Recognition of a yippee-like protein by a minibinder

A lone tryptophan, set on a strand among other aromatic and aliphatic side chains, distinguishes this site on Protein yippee-like from Amniota. The starting binder had 70 residues, forming two helices and a long C-terminal loop. All structures, and all gains or losses in binding, were computed rather than measured.

Target sequence: MPSCDPGPAPTCLPAKTFRSYLPRCHRTYSCVHCRAHLAKHDELISKSFQGSHGRAYLFNSVVNVGCGPAEQRLLLTGLHSVADIFCESCKTTLGWKYEQAFESSQKYKEGKYIIETSHMVKDNGWD

Starting binder: GEEERRMERIRRILKMIIRILHERIMEAKRRGLIGTLYFKILIRMFEMTNMIYDRLFPDDDNPYPLNLYQ

Modelled complex:
């Protein structure tokens, strides 16, 4: 039988900092403006994307981001529903989240996040 | 060693495949073939090959991003 937690629970957030923190032993990316943790390198799916501000990375999951409203956009790969994402701490625009892909070949992107590299810095674990 | 030489050959082959796919996608786009089955197959092959490359060589820059998601 599977059992629930408790793995290391997130502790309470520090008073005026960030909602979530990533493990310090992993290679991570942080917001360029406020240094909130955004993603682990291990969650990177692909570097082969491009946003309006240059190169973008596709991540399986991210932390400390908020989503705007989902809007339909017709992309080169077909119709998608995407929501812009922003740093929850400093509100800088980061990229977008794929909410829905209407082409069956593109469904692998649903629930995944794009962050443009100009909005990230490498933080922990990089040597 | 032998393992490093094999990995370097794989890197070179994957980059060549990615470059060829990128060129074919750009040509198909110029010819107005967006939405055809041919175009969809090219895009899927490009995406899958890039994901393999990025997994095997996570510290490399990928030189052929497509503007697929604007």
């Amino acid at each position: 039988m599977p059992s629930c937690d408790p793995g290391p629970a997130p502790t309470c957030l520090p008073a005026k900092t960030f909602r979530s923190y990533l493990p310090r032993c992993h290679r991570t990316y942080s917001c360029v403006h406020c240094r909130a943790h955004l993603a682990k390198h291990d969650e990177l799916i692909s570097k082969s994307f491009q946003g309006s501000h240059g190169r973008a990375y596709l991540f399986n999951s991210v932390v400390n981001v908020g989503c705007g409203p989902a809007e339909q956009r017709l992309l080169l790969t077909g119709l998608h529903s995407v929501a812009d994402i922003f740093c929850e701490s400093c509100k800088t625009t980061l990229g977008w989240k794929y909410e829905q892909a209407f082409e069956s070949s593109q469904k692998y992107k649903e629930g995944k996040y794009i962050i443009e590299t100009s909005h990230m810095v490498k933080d922990n674990g990089w040597d | 060693g032998e393992e490093e030489r094999r990995m370097e050959r794989i890197r070179r082959i994957l980059k060549m495949i990615i470059r060829i796919l990128h060129e074919r996608i750009m040509e198909a786009k110029r010819r107005g073939l967006i939405g055809t089955l041919y175009f969809k197959i090219l895009i899927r092959m490009f995406e899958m090959t890039n994901m393999i490359y990025d997994r095997l060589f996570p510290d490399d820059d990928n030189p052929y991003p497509l503007n697929l998601y604007q």

Each variant was compared with the reference, the best design up to that point, beginning with the starting binder.

(1) Applied to this binder, Ile43Lys/Asp54Glu was predicted to be highly detrimental to binding. In helix 2, Ile43 had grazed target Thr77 and Gln106, while Asp54 had hydrogen-bonded to the backbone of target Lys47. The longer glutamate may have spoiled that bond, but the variant could not be placed reliably.

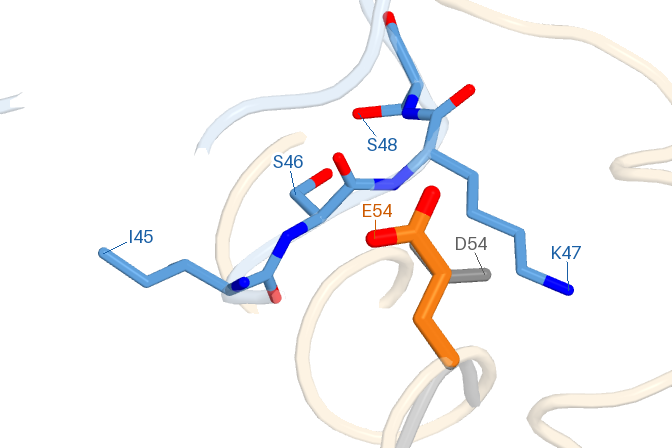
Asp54Glu, overlaid on the earlier pose near target Ser46 and Lys47, with the old side chain gray, the new one orange and target residues blue. The close-ups each come from a single predicted structure, whose polar contacts are dashed; the text goes by what most predictions agree on, which may be fewer bonds.

(2) When Ile34Trp/Ile43Tyr was modeled, the complex was destabilized. Ile34, in the loop between the helices, had rested against target Leu76. Either aromatic replacement may have crowded the interface, although no dependable structure emerged to show this.

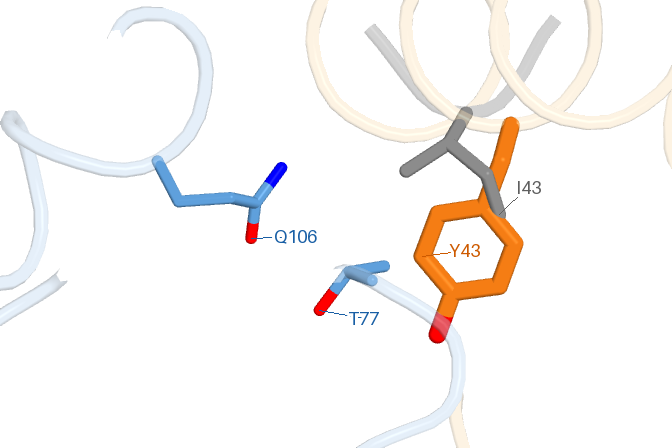
Ile43Tyr beside target Thr77 and Gln106.

(3) Through Thr49Ile/Tyr69Ile, the binder's predicted affinity rose. Position 49, in helix 2, made no persistent contact before or after. Tyr69 had lain against target Phe49, Leu75 and Trp96; isoleucine kept Trp96, reached Ser52 and formed a backbone hydrogen bond with Leu76. Binder Gln70 gained bonds to target Gln50, while binder Lys29 and Ile34 left Leu76. A reseated tail may explain the gain, and this variant became the reference.

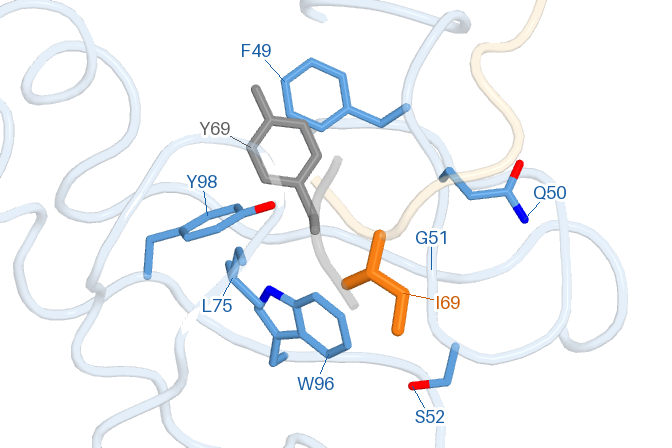
Tyr69Ile among target Phe49, Ser52, Leu75 and Trp96.

(4) With Phe39Tyr/Asp54Lys/Pro58Arg, predicted binding went down sharply. Phe39 had touched target Leu76, and both Asp54 and the Pro58 backbone had bonded to target Lys47. The binding mode became uncertain, perhaps because the new positive charges were repelled by target Lys47 and Arg27.

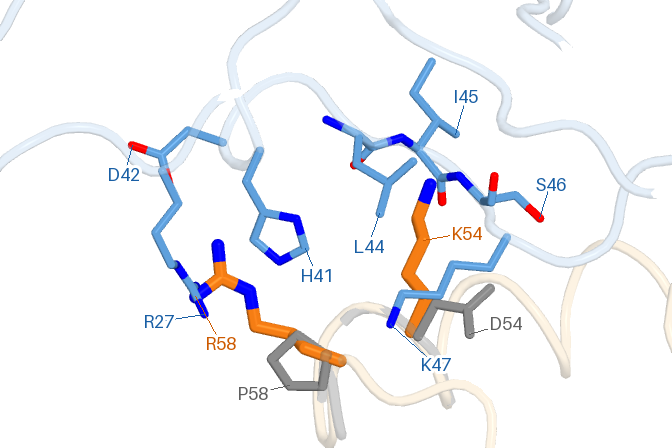
Asp54Lys/Pro58Arg, overlaid on the earlier pose near target Arg27, His41 and Lys47.

(5) Asp60Gln: essentially no change in predicted binding. This loop residue exchanged a backbone hydrogen bond to target Lys47 for a glancing contact, and binder Gln70 lost a bond to target Thr77. Both bonds appeared dispensable, but the substitution was not kept.

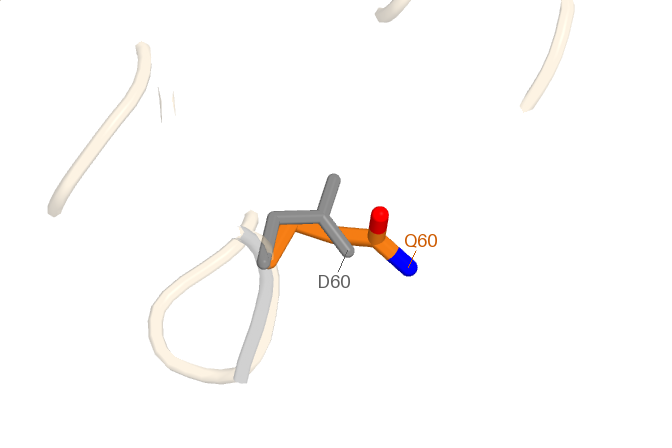
Asp60Gln, with no target residue near enough to be drawn.

(6) In this binder, Phe57Asn/Ile69Tyr reduced predicted binding. Loop residue 57, previously without a lasting contact, only brushed target Lys47. Tyr69 met target Gly51 and Trp96, but the backbone bond to Leu76 disappeared, as did that between binder Gln70 and target Gln50. These losses may have outweighed the return of binder Lys29 and Ile34 to Leu76.

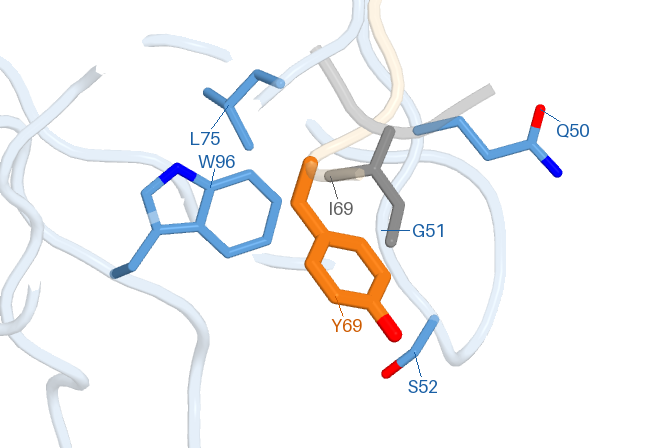
Ile69Tyr near target Gly51, Ser52 and Trp96.

(7) Arg44Ile/Glu47Asn/Asp59Trp was predicted to be detrimental to binding. In helix 2, Ile44 still touched target Ser105 but could not replace arginine's bond to its backbone. The shorter Asn47 lost glutamate's hydrogen bonds to target Gln106 and Tyr108. In the loop, Trp59 leaned on target Arg27, where aspartate had formed a salt bridge. Any of these polar losses could have contributed.

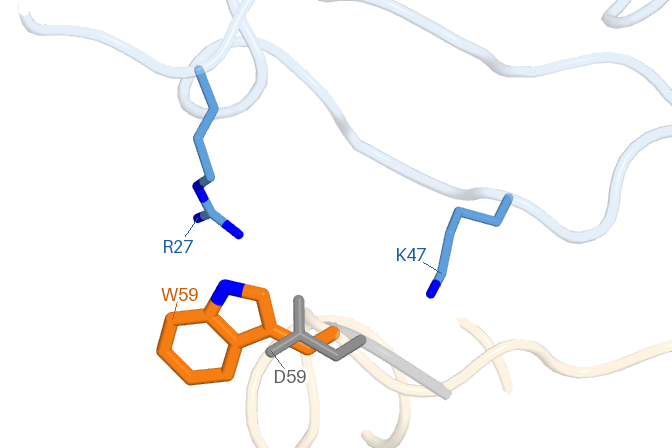
Asp59Trp beside target Arg27 and Lys47.

(8) When Glu47Lys/Ile69Thr was modeled, the complex was strongly destabilized, and no reliable arrangement was found. Lysine cannot accept hydrogen bonds from target Gln106 and Tyr108 as glutamate can, and threonine offers target Trp96 less nonpolar surface than isoleucine. Both changes plausibly mattered.

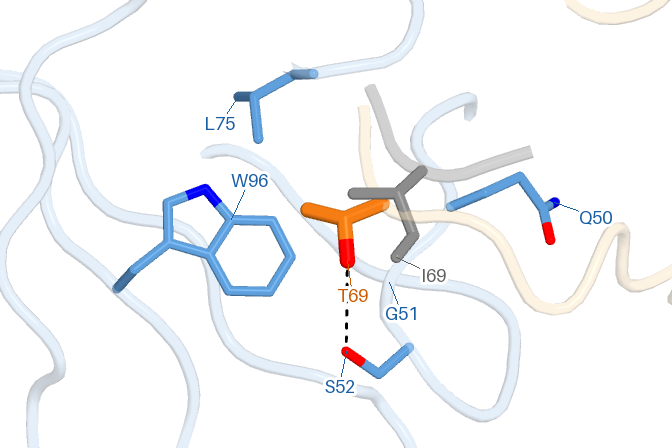
Ile69Thr near target Ser52, Leu75 and Trp96.

(9) Through Ile43Asn/Leu68Tyr/Ile69Tyr, predicted affinity fell. Ile43 and Leu68 had both rested on target Leu76, and neither replacement did so. Tyr68 lay against target Phe49 and Thr77, and Tyr69 bonded to target Arg73. Binder Gln70 lost its bonds to target Gln50 and Thr77, suggesting that the rings were accommodated at the tail's expense.

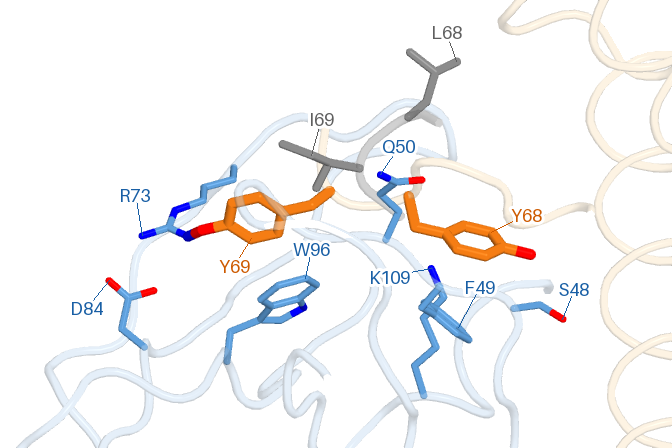
Leu68Tyr/Ile69Tyr among target Phe49, Arg73 and Trp96.

(10) With Pro63Glu/Pro65Gln/Ile69Tyr, predicted binding went up sharply. Position 63 remained without a stable partner, but Gln65 settled against target Ser48 and Phe49, whereas proline had only skimmed Gln50. Tyr69 covered target Gly51, Ser52, Leu75 and Trp96. Binder Leu68 now sat on Phe49 and Trp96, its backbone bonded to target Gln50 and Leu76, and binder Lys29 and Ile34 regained Leu76. Since Ile69Tyr had also appeared in poorer variants, removing the rigid prolines may have let the tail fit, though no substitution was isolated. This variant became the reference.

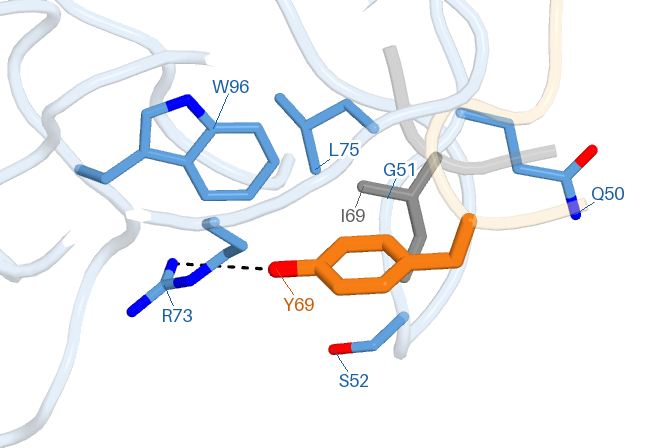
Ile69Tyr among target Gly51, Ser52, Leu75 and Trp96.

(11) Pro58Asp/Asp59Gln/Leu68Trp: a much worse binder, by prediction. Asp58 took over the salt bridge to target Arg27, and Gln59 the backbone bond to target Lys47, so these positions largely traded roles. Trp68 touched target Leu76 but lost leucine's backbone bonds and its contacts with Phe49 and Trp96. Excess bulk at position 68 was thus a likely cause.

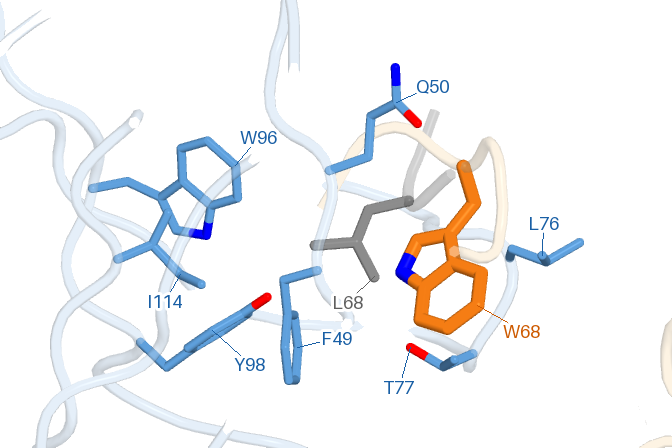
Leu68Trp near target Phe49, Leu76 and Trp96.

(12) In this binder, Phe39Leu/Arg44Met/Glu47Ile greatly reduced predicted binding and left the geometry unresolved. Phe39 had contacted target Leu76, and Arg44 had bonded to target Ser105. Glu47 had bonded to target Gln106 and Tyr108 and paired with Lys109. Nonpolar replacements could not reproduce this polar network, which probably contributed to the loss.

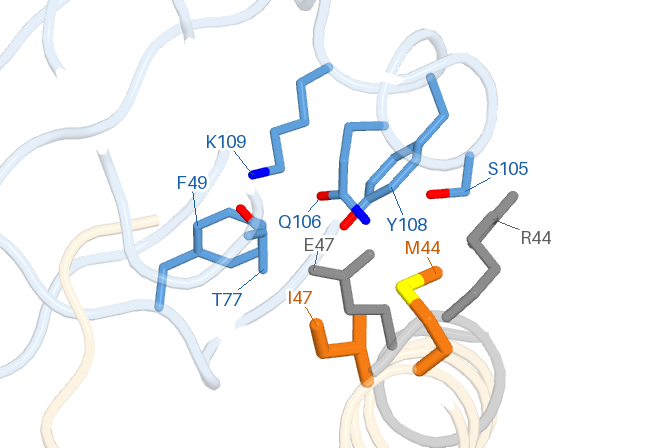
Arg44Met/Glu47Ile facing target Ser105, Gln106, Tyr108 and Lys109.

(13) Applied to the reference, Phe46Ile/Leu68Lys was predicted to be highly detrimental. Position 46 gave up only a faint contact with target Ser48. Lys68, however, left target Phe49 and Trp96 and lost the backbone bonds, while binder Glu47 parted from target Lys109. The cost of burying a charge among aromatic rings offered a plausible explanation.

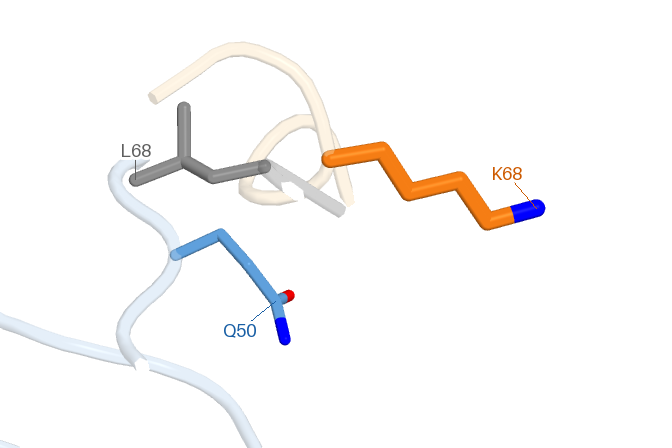
Leu68Lys near target Gln50, with the earlier binder overlaid on the new pose.

(14) When Met26Gln was modeled, the complex was stabilized. Neither side chain at this helix 1 position engaged the target steadily, so direct contacts did not explain the result. Binder Gln65 gained contact with target Gln50, and binder Leu66 with target Phe49, suggesting an indirect effect. This variant became the reference.

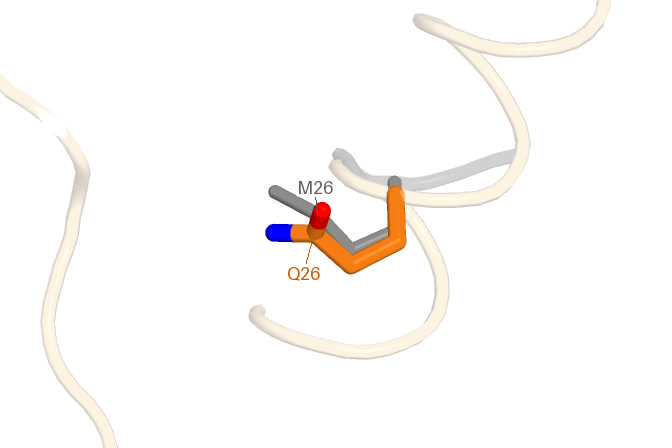
Met26Gln, with no target residue close enough to appear.

(15) Through Glu47Leu/Leu68Ala, predicted affinity fell steeply, and no trustworthy placement remained. Leucine removed the carboxylate that had engaged target Gln106, Tyr108 and Lys109. Alanine was presumably too small to span target Phe49, Gln50, Trp96 and Ile114 as Leu68 had done. The two effects could not be separated.

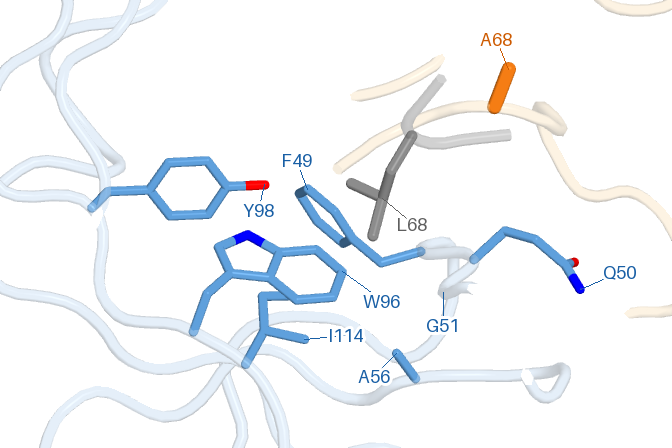
Leu68Ala among target Phe49, Trp96 and Ile114.

(16) With Asp54Thr/Leu68Ser, predicted binding went down. Thr54 lay along target Leu44, Ile45 and Ser46 without aspartate's bond to Lys47. Ser68 retained only target Phe49, losing Trp96, Ile114 and the backbone pairing. New hydrogen bonds from binder Asp59 to target His41 and from binder Tyr69 to target Arg73 apparently did not compensate.

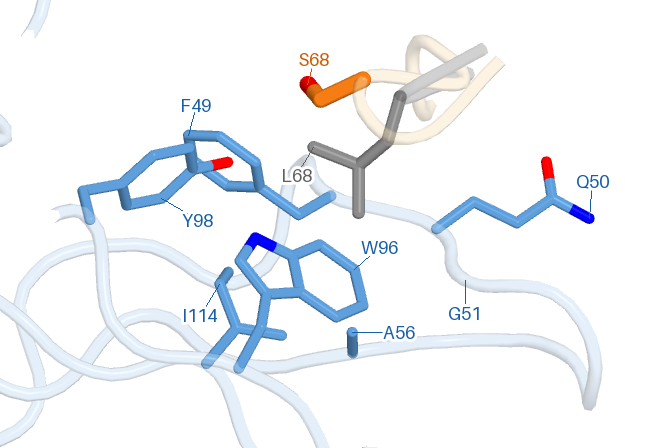
Leu68Ser among target Phe49, Trp96 and Ile114.

The best design overall was variant 14, predicted to bind far better than the starting binder and to form a well-defined interface. It carried Met26Gln/Thr49Ile/Pro63Glu/Pro65Gln, with position 69 restored to tyrosine.

Final binder: GEEERRMERIRRILKMIIRILHERIQEAKRRGLIGTLYFKILIRMFEMINMIYDRLFPDDDNEYQLNLYQ

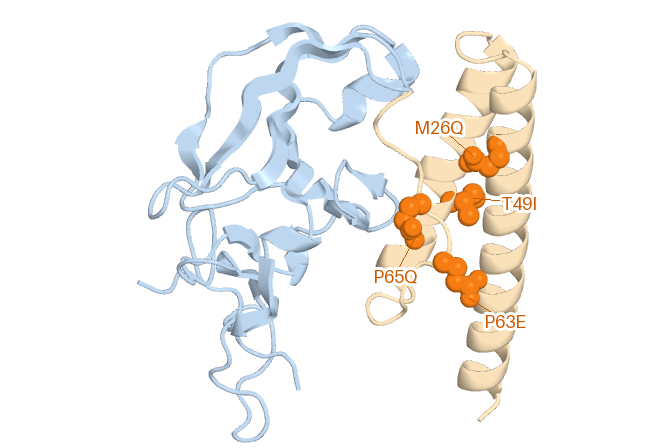
The final complex, with the target pale blue, the binder pale orange and side chains that differ from the start as orange spheres.

The predictions favored a binder whose tail paired its backbone with target Ser48, Gln50 and Leu76 through Leu66 and Leu68. Position 68 was best served by a medium-sized aliphatic side chain against target Phe49, Trp96 and Ile114. Position 69 could meet Trp96 with either tyrosine or isoleucine, depending on context, and the best tail had no proline at 63 or 65. Away from the interface, glutamine was preferred to methionine at 26.

Elsewhere, the models favored specific polar partners: binder Glu47 for target Gln106, Tyr108 and Lys109, binder Arg44 and Asp54 for the backbones of target Ser105 and Lys47 respectively, and a loop carboxylate for target Arg27. Binder Ile34 and Phe39 provided nonpolar cover for target Leu76. The changes to avoid, although all were tested alongside others, were aromatic, charged or small residues at 68, loss of glutamate at 47 or aspartate at 54, and added positive charge near target Arg27 and Lys47.